Researcher: The target is a Retrotransposon Copia-like N-terminal domain-containing protein from Trametes: MAQSLDFPEMLLWPDYMHLLGHSNWSGWKRRIRLVCETRGLLAHLDGSTPRPMQSAAHAAQVEVWKRNDSWLRFLLAWNIANKVDISVEGIPAADIWHQLLVKYDRI

The starting nanobody, numbered sequentially, is: QVQLQESGGGLVQAGGSLRLSCAASGNTSRIRGMGWYRQAPGKEREFVAAIISDDLIAYADSVKGRFTISRDNAKNTVYLQMNSLKPEDTAVYYCASSSGDYWGQGTQVTVSS

Co-folded model of the target and the binder:
């Protein structure tokens, strides 16, 4: 049975706030980063907090990492419009974020 | 185009159970997640549960431990199993895609004391 997430309803944004593409990327990116900063998840989002080695000695840290990763994957996936072509199934939050940066974060 | 159709609502006594279904038809390949919402008369619509994948499920605090969301991708159907129902669960229940682009017509759930 999959574990439920303690995910606040206020972060299930209405459809006009979902990522649509280049047109609202900058604002959407800033909002995601602010949420992550408030919750101490910026390093997780950008991949600086890698998954700990799976072992009996690190079991608790692995579970915390997994919960944070699932939470962040939910935040990203729910708030992206259906028309945005991005892979979310079975991949870490940082990899989802990297795909978005590659797709939309141009100078 | 996606059509969403809820079913499974009805009248049930407090402490009882119901299972709601949301069948999706049409071009469903790009629907990333599905959610259940409810609206009681005179109140704002509120979030109940959401599923993106079997490992990405969220619940409102008011329903945690009593309601279970699940999906059957072969049938393009999302379910809401509602146990230990209370009168305050009385509402019209809607399913909707994560994008908010597609909403069902709603199904009435009435929990009598």
């Amino acid at each position: 049975m999959a574990q439920s997430l303690d995910f606040p309803e206020m972060l299930l944004w209405p459809d006009y706030m979902h990522l649509l593409g280049h047109s609202n990327w900058s604002g959407w990116k800033r909002r995601i980063r602010l949420v992550c900063e408030t919750r101490g998840l910026l390093a997780h989002l950008d991949g600086s907090t890698p998954r700990p080695m799976q072992s009996a000695a690190h079991a608790a840290q692995v579970e915390v990492w997994k919960r944070n990763d699932s939470w962040l994957r939910f935040l990203l996936a729910w708030n992206i419009a259906n028309k945005v072509d991005i892979s979310v199934e079975g991949i870490p939050a940082a990899d989802i974020w990297h795909q978005l940066l590659v797709k939309y974060d141009r100078i | 185009q996606v059509q969403l159709q809820e079913s499974g609502g009805g009248l049930v006594q407090a402490g009882g159970s119901l299972r709601l279904s949301c069948a999706a038809s049409g071009n469903t390949s790009r629907i990333r997640g599905m959610g259940w919402y409810r609206q009681a008369p005179g109140k704002e619509r509120e979030f109940v549960a959401a599923i993106i994948s079997d490992d990405l499920i969220a619940y409102a605090d008011s329903v945690k431990g009593r309601f279970t969301i699940s999906r059957d991708n072969a049938k393009n159907t999302v379910y809401l199993q509602m146990n230990s129902l209370k009168p305050e669960d009385t509402a019209v229940y809607y399913c909707a895609s994560s994008s908010g682009d597609y909403w069902g017509q709603g199904t009435q759930v009435t929990v009598s004391s």

Modeller: Every structure here, and every gain, loss or tie, is computed rather than measured.

Researcher: Is the binder predicted to be weaker or stronger with R32L and S98Y?

Modeller: Much weaker. In the starting design, CDR1's Arg32 hydrogen-bonds to the target backbone at Ile80, Ala81 and Val84, while CDR3's Ser98 rests against target Trp78. Leucine's side chain cannot make such bonds, but the variant has no reliable placement, so neither substitution can be singled out.

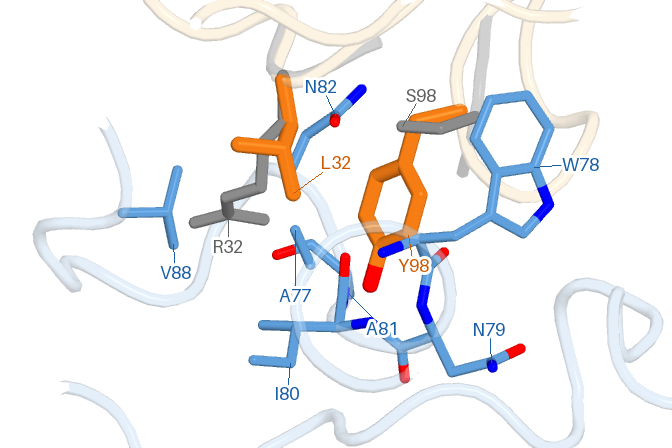
R32L and S98Y overlaid on the earlier pose near target Trp78 and Ile80, with old side chains gray, new ones orange and target residues blue. These views use one predicted model apiece and draw its polar contacts as dashes; some don't hold up in repeat predictions, and the text doesn't count them.

Researcher: What would you anticipate from S98N with D101R?

Modeller: A predicted improvement, making this the incumbent. In CDR3, Asn98 keeps the contact with target Trp78 and adds a hydrogen bond to its backbone. Arg101 turns a like-charge encounter with target Asp15 into a salt bridge. Either could help, although binder Ser99 loses its bond to target Asn82.

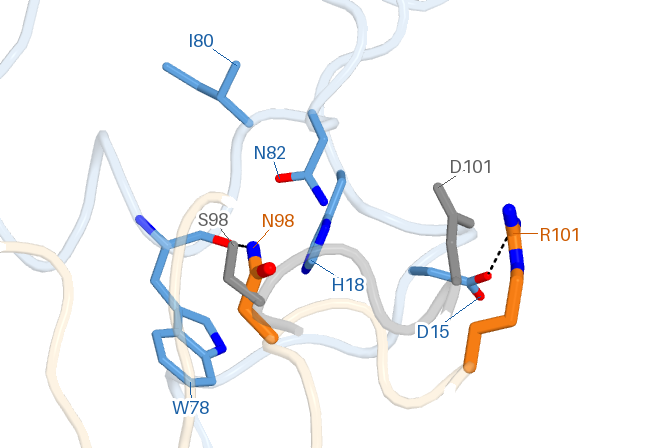
S98N and D101R with target Asp15 and Trp78.

Researcher: Tighter or looser after S99F?

Modeller: Far looser, in the prediction. Binder Ser99 only grazes target Asp15 and His18. Phenylalanine presses against His18, but binder Asn98 and Arg32 lose hydrogen bonds to target Trp78 and Asn82, respectively. The ring may be unsettling its neighbours.

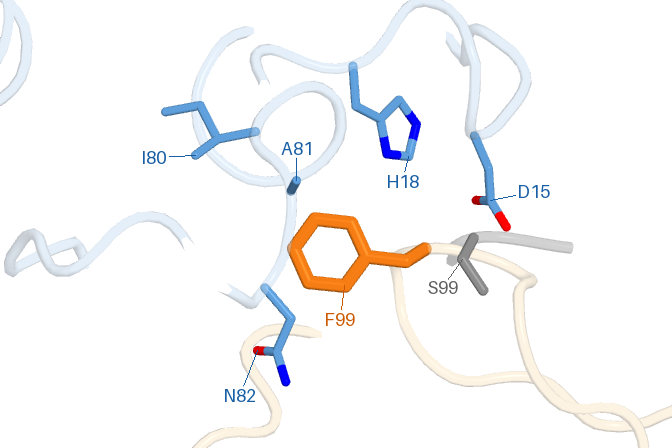
S99F beside target Asp15 and His18.

Researcher: True or false: relative to the incumbent, Y59R would favor binding.

Modeller: True, as modelled, and it is carried forward. Both residues at this CDR2 position lie against target Ser4 and share a backbone hydrogen bond with Leu5. Binder Ile57 now touches Ser4 too, but so small a change doesn't really explain the gain.

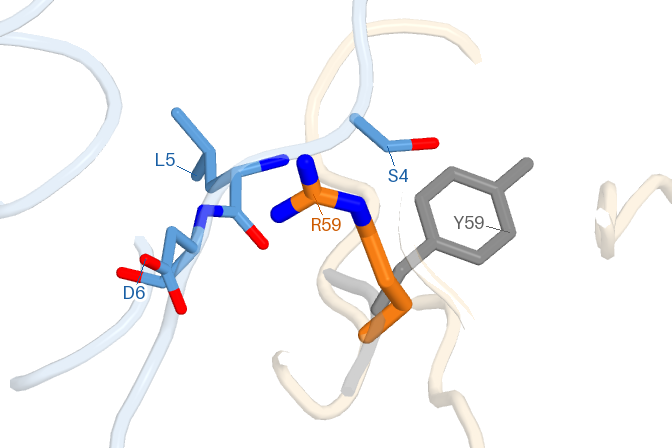
Y59R near target Ser4, Leu5 and Asp6.

Researcher: Weaker or stronger with L56W and S99K?

Modeller: Predicted weaker. CDR2's Leu56 sits on target Arg73 and Phe74, whereas tryptophan spreads across Leu5, Ser70, Trp71 and Phe74, among others. Binder Lys99 adds hydrogen bonds to target His18, Trp78 and Ile80. However, the binder shifts, and its Arg30 and Arg32 lose bonds to target Asn82. The extra bulk may cost more in fit than it gains in contact.

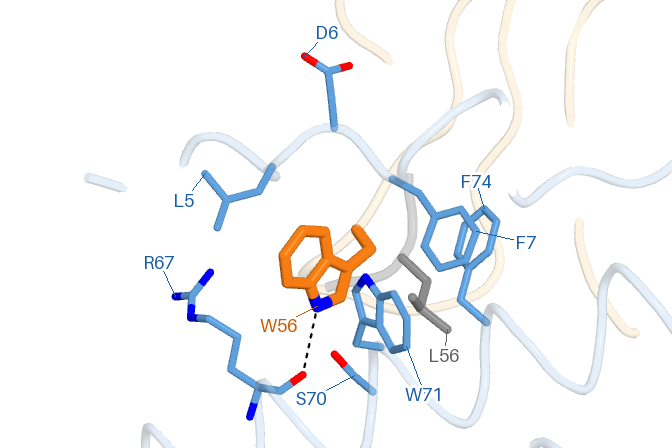
L56W near target Leu5, Ser70 and Phe74, with the old binder overlaid on the new pose.

Researcher: What do you expect from D55G together with I57Y?

Modeller: A computed improvement, giving a new incumbent. In CDR2, Gly55 gives up a salt bridge to target Arg73, but neighbouring Asp54 takes it over. Tyr57 keeps isoleucine's backbone pairing with target Leu5, lies along Gln3 and Ser4, and hydrogen-bonds to the Ala2 backbone. Broader coverage of the target's N-terminus plausibly helps, though the substitutions' effects cannot be separated.

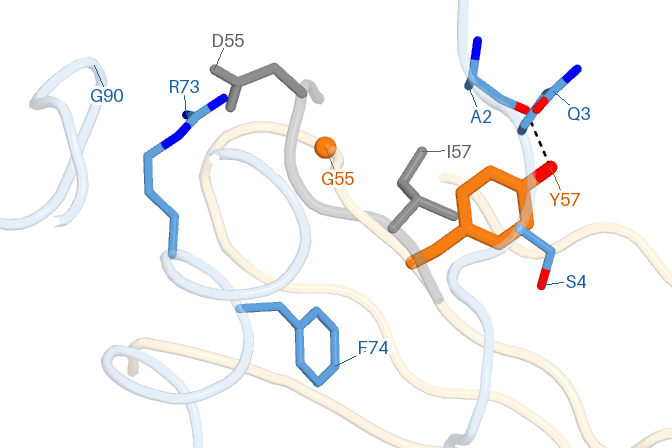
I57Y and D55G with target Ala2, Gln3, Ser4 and Arg73.

Researcher: Does S53Y tighten or loosen binding?

Modeller: Neither, really, by the prediction, so the incumbent stays. CDR2's Ser53 hydrogen-bonds to target Glu89. Tyrosine bonds to the Val88 backbone instead and leans on both residues, apparently an even trade.

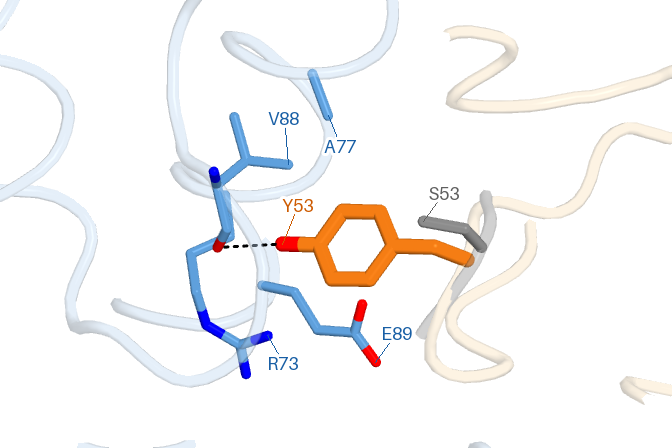
S53Y beside target Val88 and Glu89.

Researcher: True or false: I51K with S99E would favor binding.

Modeller: False; they are predicted to disfavor it strongly. CDR2's Ile51 brushes target Phe74 and Trp78, while lysine finds no stable partner. Binder Glu99 bonds to the target's Asn82 backbone, but binder Tyr57 loses its pairing with target Leu5. Position 51 usually faces a nanobody's core, where a charge could be disruptive, though Glu99 may also contribute.

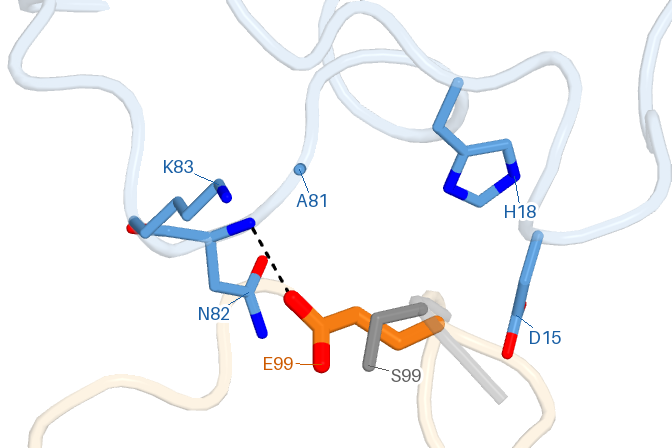
S99E near target Asp15, His18 and Asn82.

Researcher: Is Y57F weaker or stronger?

Modeller: Neither, as computed, so tyrosine stays. Phenylalanine loses the hydrogen bond to target Ala2 but covers Ala2, Gln3 and Ser4 and keeps the Leu5 backbone pairing. The hydroxyl appears dispensable.

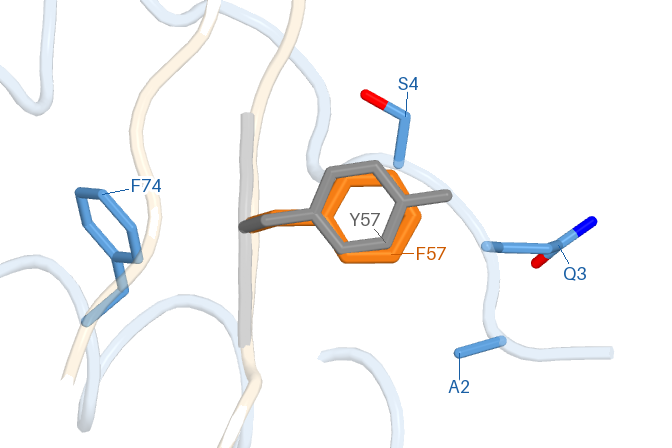
Y57F along target Ala2, Gln3 and Ser4.

Researcher: What would you anticipate from R32K?

Modeller: Essentially no predicted change, and arginine stays. Lysine loses the bond to target Ile80 but still reaches the backbone of Ala81 and Val84. A long side chain with a positive tip suits backbone carbonyls, which may be why either serves.

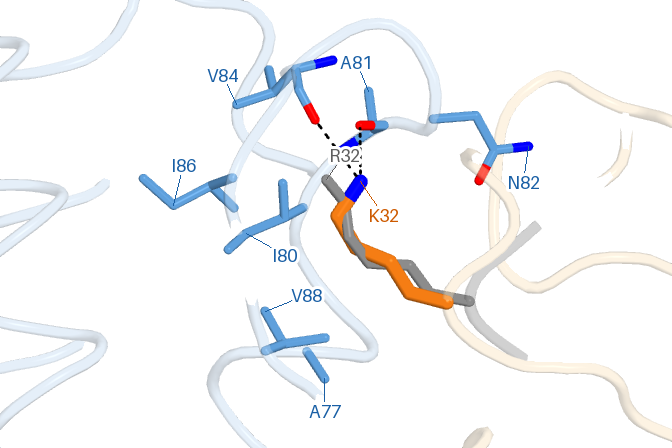
R32K with target Ile80, Ala81 and Val84.

Researcher: Tighter or looser after R32W and G35L?

Modeller: Much looser, as modelled. Binder Trp32 rests on target Ala77, Ile80, Asn82 and Val88 without arginine's hydrogen bonds. Leu35, also in CDR1, presses on target Trp78 where glycine hardly reached, and binder Asn98 loses its bond there. Lost bonds, crowding or both could be responsible.

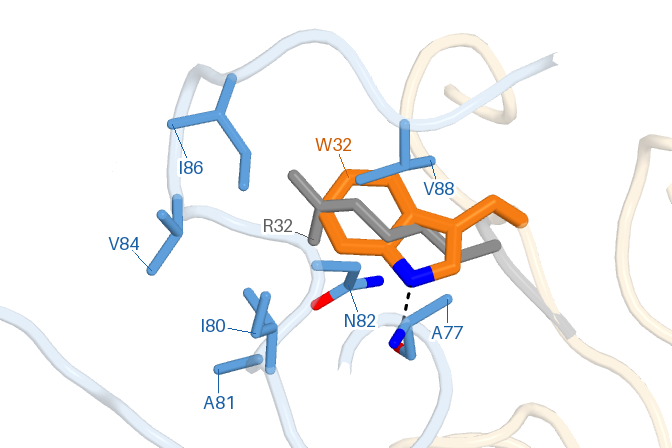
R32W near target Ala77, Ile80, Asn82 and Val88.

Researcher: True or false: D54L with N98D would favor binding.

Modeller: False; the prediction is far worse. Binder Leu54 cannot keep aspartate's salt bridge to target Arg73, and binder Asp98 lacks the amide that can donate a hydrogen bond to the target's Trp78 backbone. No dependable pose emerges, so these explanations are inferences.

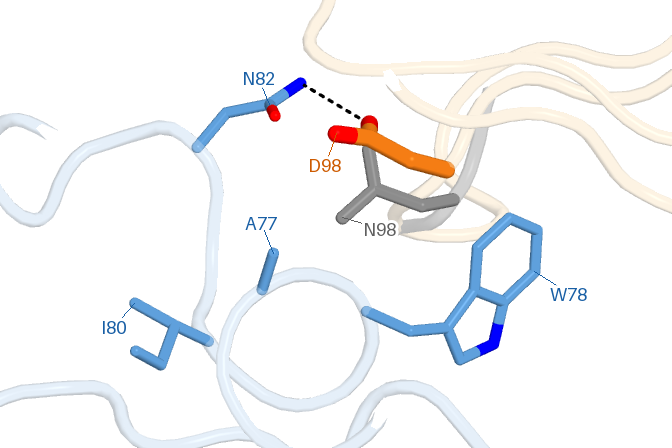
N98D near target Trp78 and Ile80.

Researcher: Weaker or stronger with R30S?

Modeller: Neither, in the prediction, and the incumbent stands. CDR1's Arg30 touches target Asn82 and bonds to the Lys83 backbone. Serine bonds to Asn82 through its own backbone instead, suggesting that this position needs neither length nor charge.

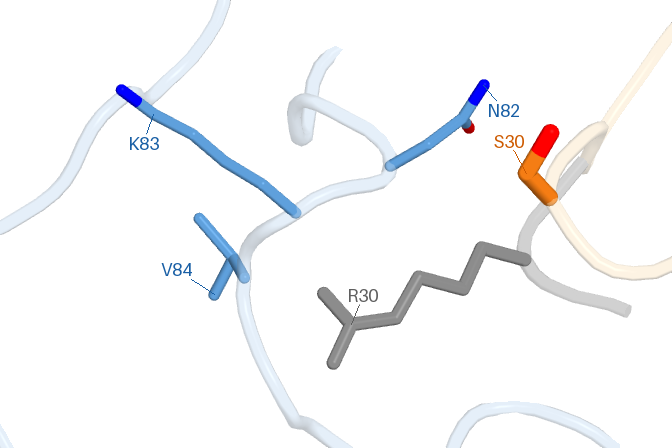
R30S beside target Asn82 and Lys83.

Researcher: What do you expect from R32Y with N98F?

Modeller: A large predicted decline. Binder Tyr32 exchanges arginine's backbone partners for a hydrogen bond to target Arg73. Binder Phe98 touches target Ala77 and gives up asparagine's bond to Trp78. The whole binder moves, perhaps because both polar anchors go at once.

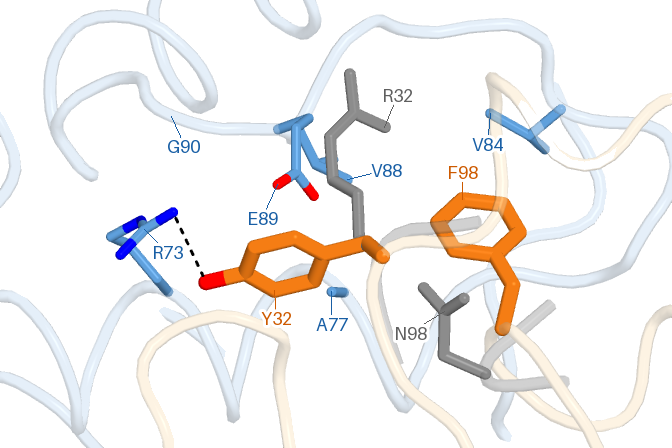
R32Y and N98F near target Arg73, Ala77 and Val88, with the old binder overlaid on the new pose.

Researcher: Tighter or looser after R32Q?

Modeller: Far looser, as computed. Glutamine only skims target Val88 and makes none of arginine's bonds to Ile80, Ala81 and Val84. This step isolates position 32: since lysine is tolerated, polarity alone seems insufficient without reach or positive charge.

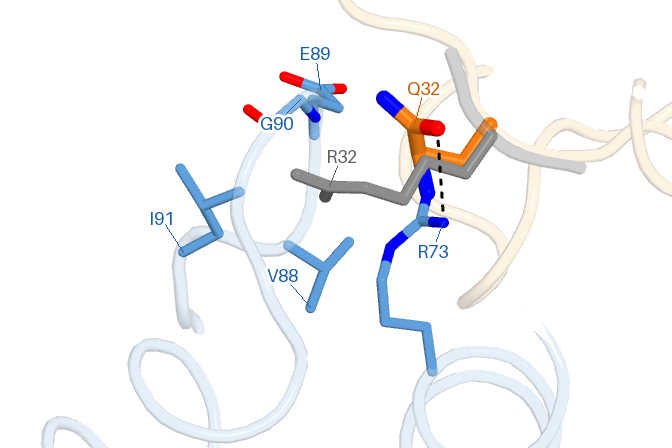
R32Q near target Val88 and Glu89, with the old binder overlaid on the new pose.

Researcher: True or false: R30H with A58L would favor binding.

Modeller: False; predicted binding falls sharply. Binder His30 keeps touching target Asn82 but loses the Lys83 bond. CDR2's Leu58 pushes against target Leu5, Pro8, Leu11, Leu12 and Phe74, an area alanine only grazes, and binder Phe47 loses contact with Pro8. Since serine is tolerated at 30, I suspect crowding at 58, though it isn't isolated.

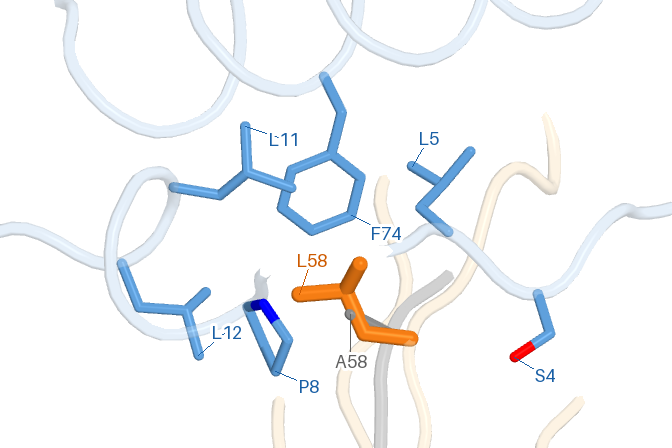
A58L among target Leu5, Pro8, Leu11, Leu12 and Phe74.

Researcher: Weaker or stronger with R32T and R59M?

Modeller: Weaker, by the prediction. Binder Thr32 bonds to the target's Ala77 backbone but misses arginine's partners in the Ile80 to Val84 loop. Binder Met59 stays against target Ser4 and adds a backbone bond to it. Threonine's short reach is a plausible cause, but methionine may share in the effect.

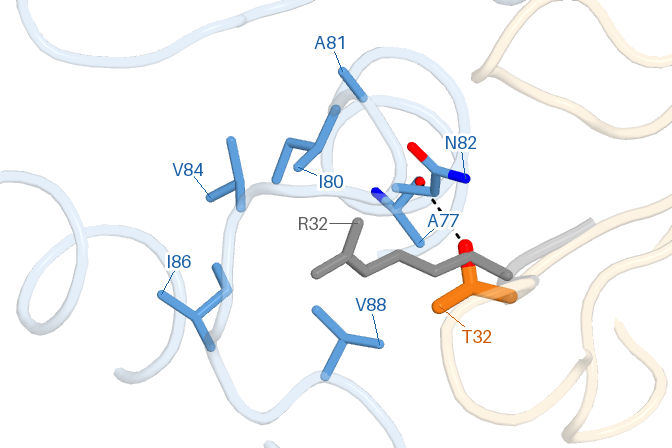
R32T near target Ala77, Ile80 and Val84.

Researcher: Which design is best overall?

Modeller: The incumbent from step six, carrying D55G, I57Y, Y59R, S98N and D101R. It is predicted to bind far better than the starting design, with a confidently modelled interface: QVQLQESGGGLVQAGGSLRLSCAASGNTSRIRGMGWYRQAPGKEREFVAAIISDGLYARADSVKGRFTISRDNAKNTVYLQMNSLKPEDTAVYYCASNSGRYWGQGTQVTVSS

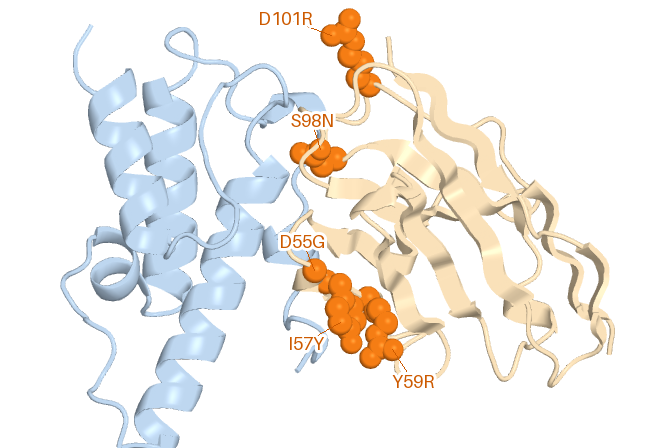
The final complex, with the target pale blue, the binder pale orange and side chains that differ from the start as orange spheres.

Researcher: What does this target want from a binder?

Modeller: The predictions favor arginine or lysine at binder position 32, reaching the target backbone around Ala81 and Val84. They favor asparagine at 98, bonding to the target's Trp78 backbone, and a CDR2 aspartate facing target Arg73. Arginine at 101 arrives with a gain, although its bridge to target Asp15 is not among the final interface's main contacts.

Along the target's N-terminus, they favor tyrosine or phenylalanine at binder position 57, backbone pairing with target Leu5, and arginine over tyrosine at 59. Binder Phe47, Ala50 and Ile52 provide nonpolar contact with target Pro8, Leu12, Phe74, Ala77 and Trp78. Binder positions 30 and 53 allow some variation.

The clearest things to avoid are glutamine at 32 and phenylalanine at 99. Other uncharged residues at 32, added bulk at 35, 56 or 58, and lysine at 51 also look unfavorable, but appear only in paired substitutions. In these predictions, extra contact repeatedly fails to make up for disturbing the existing fit.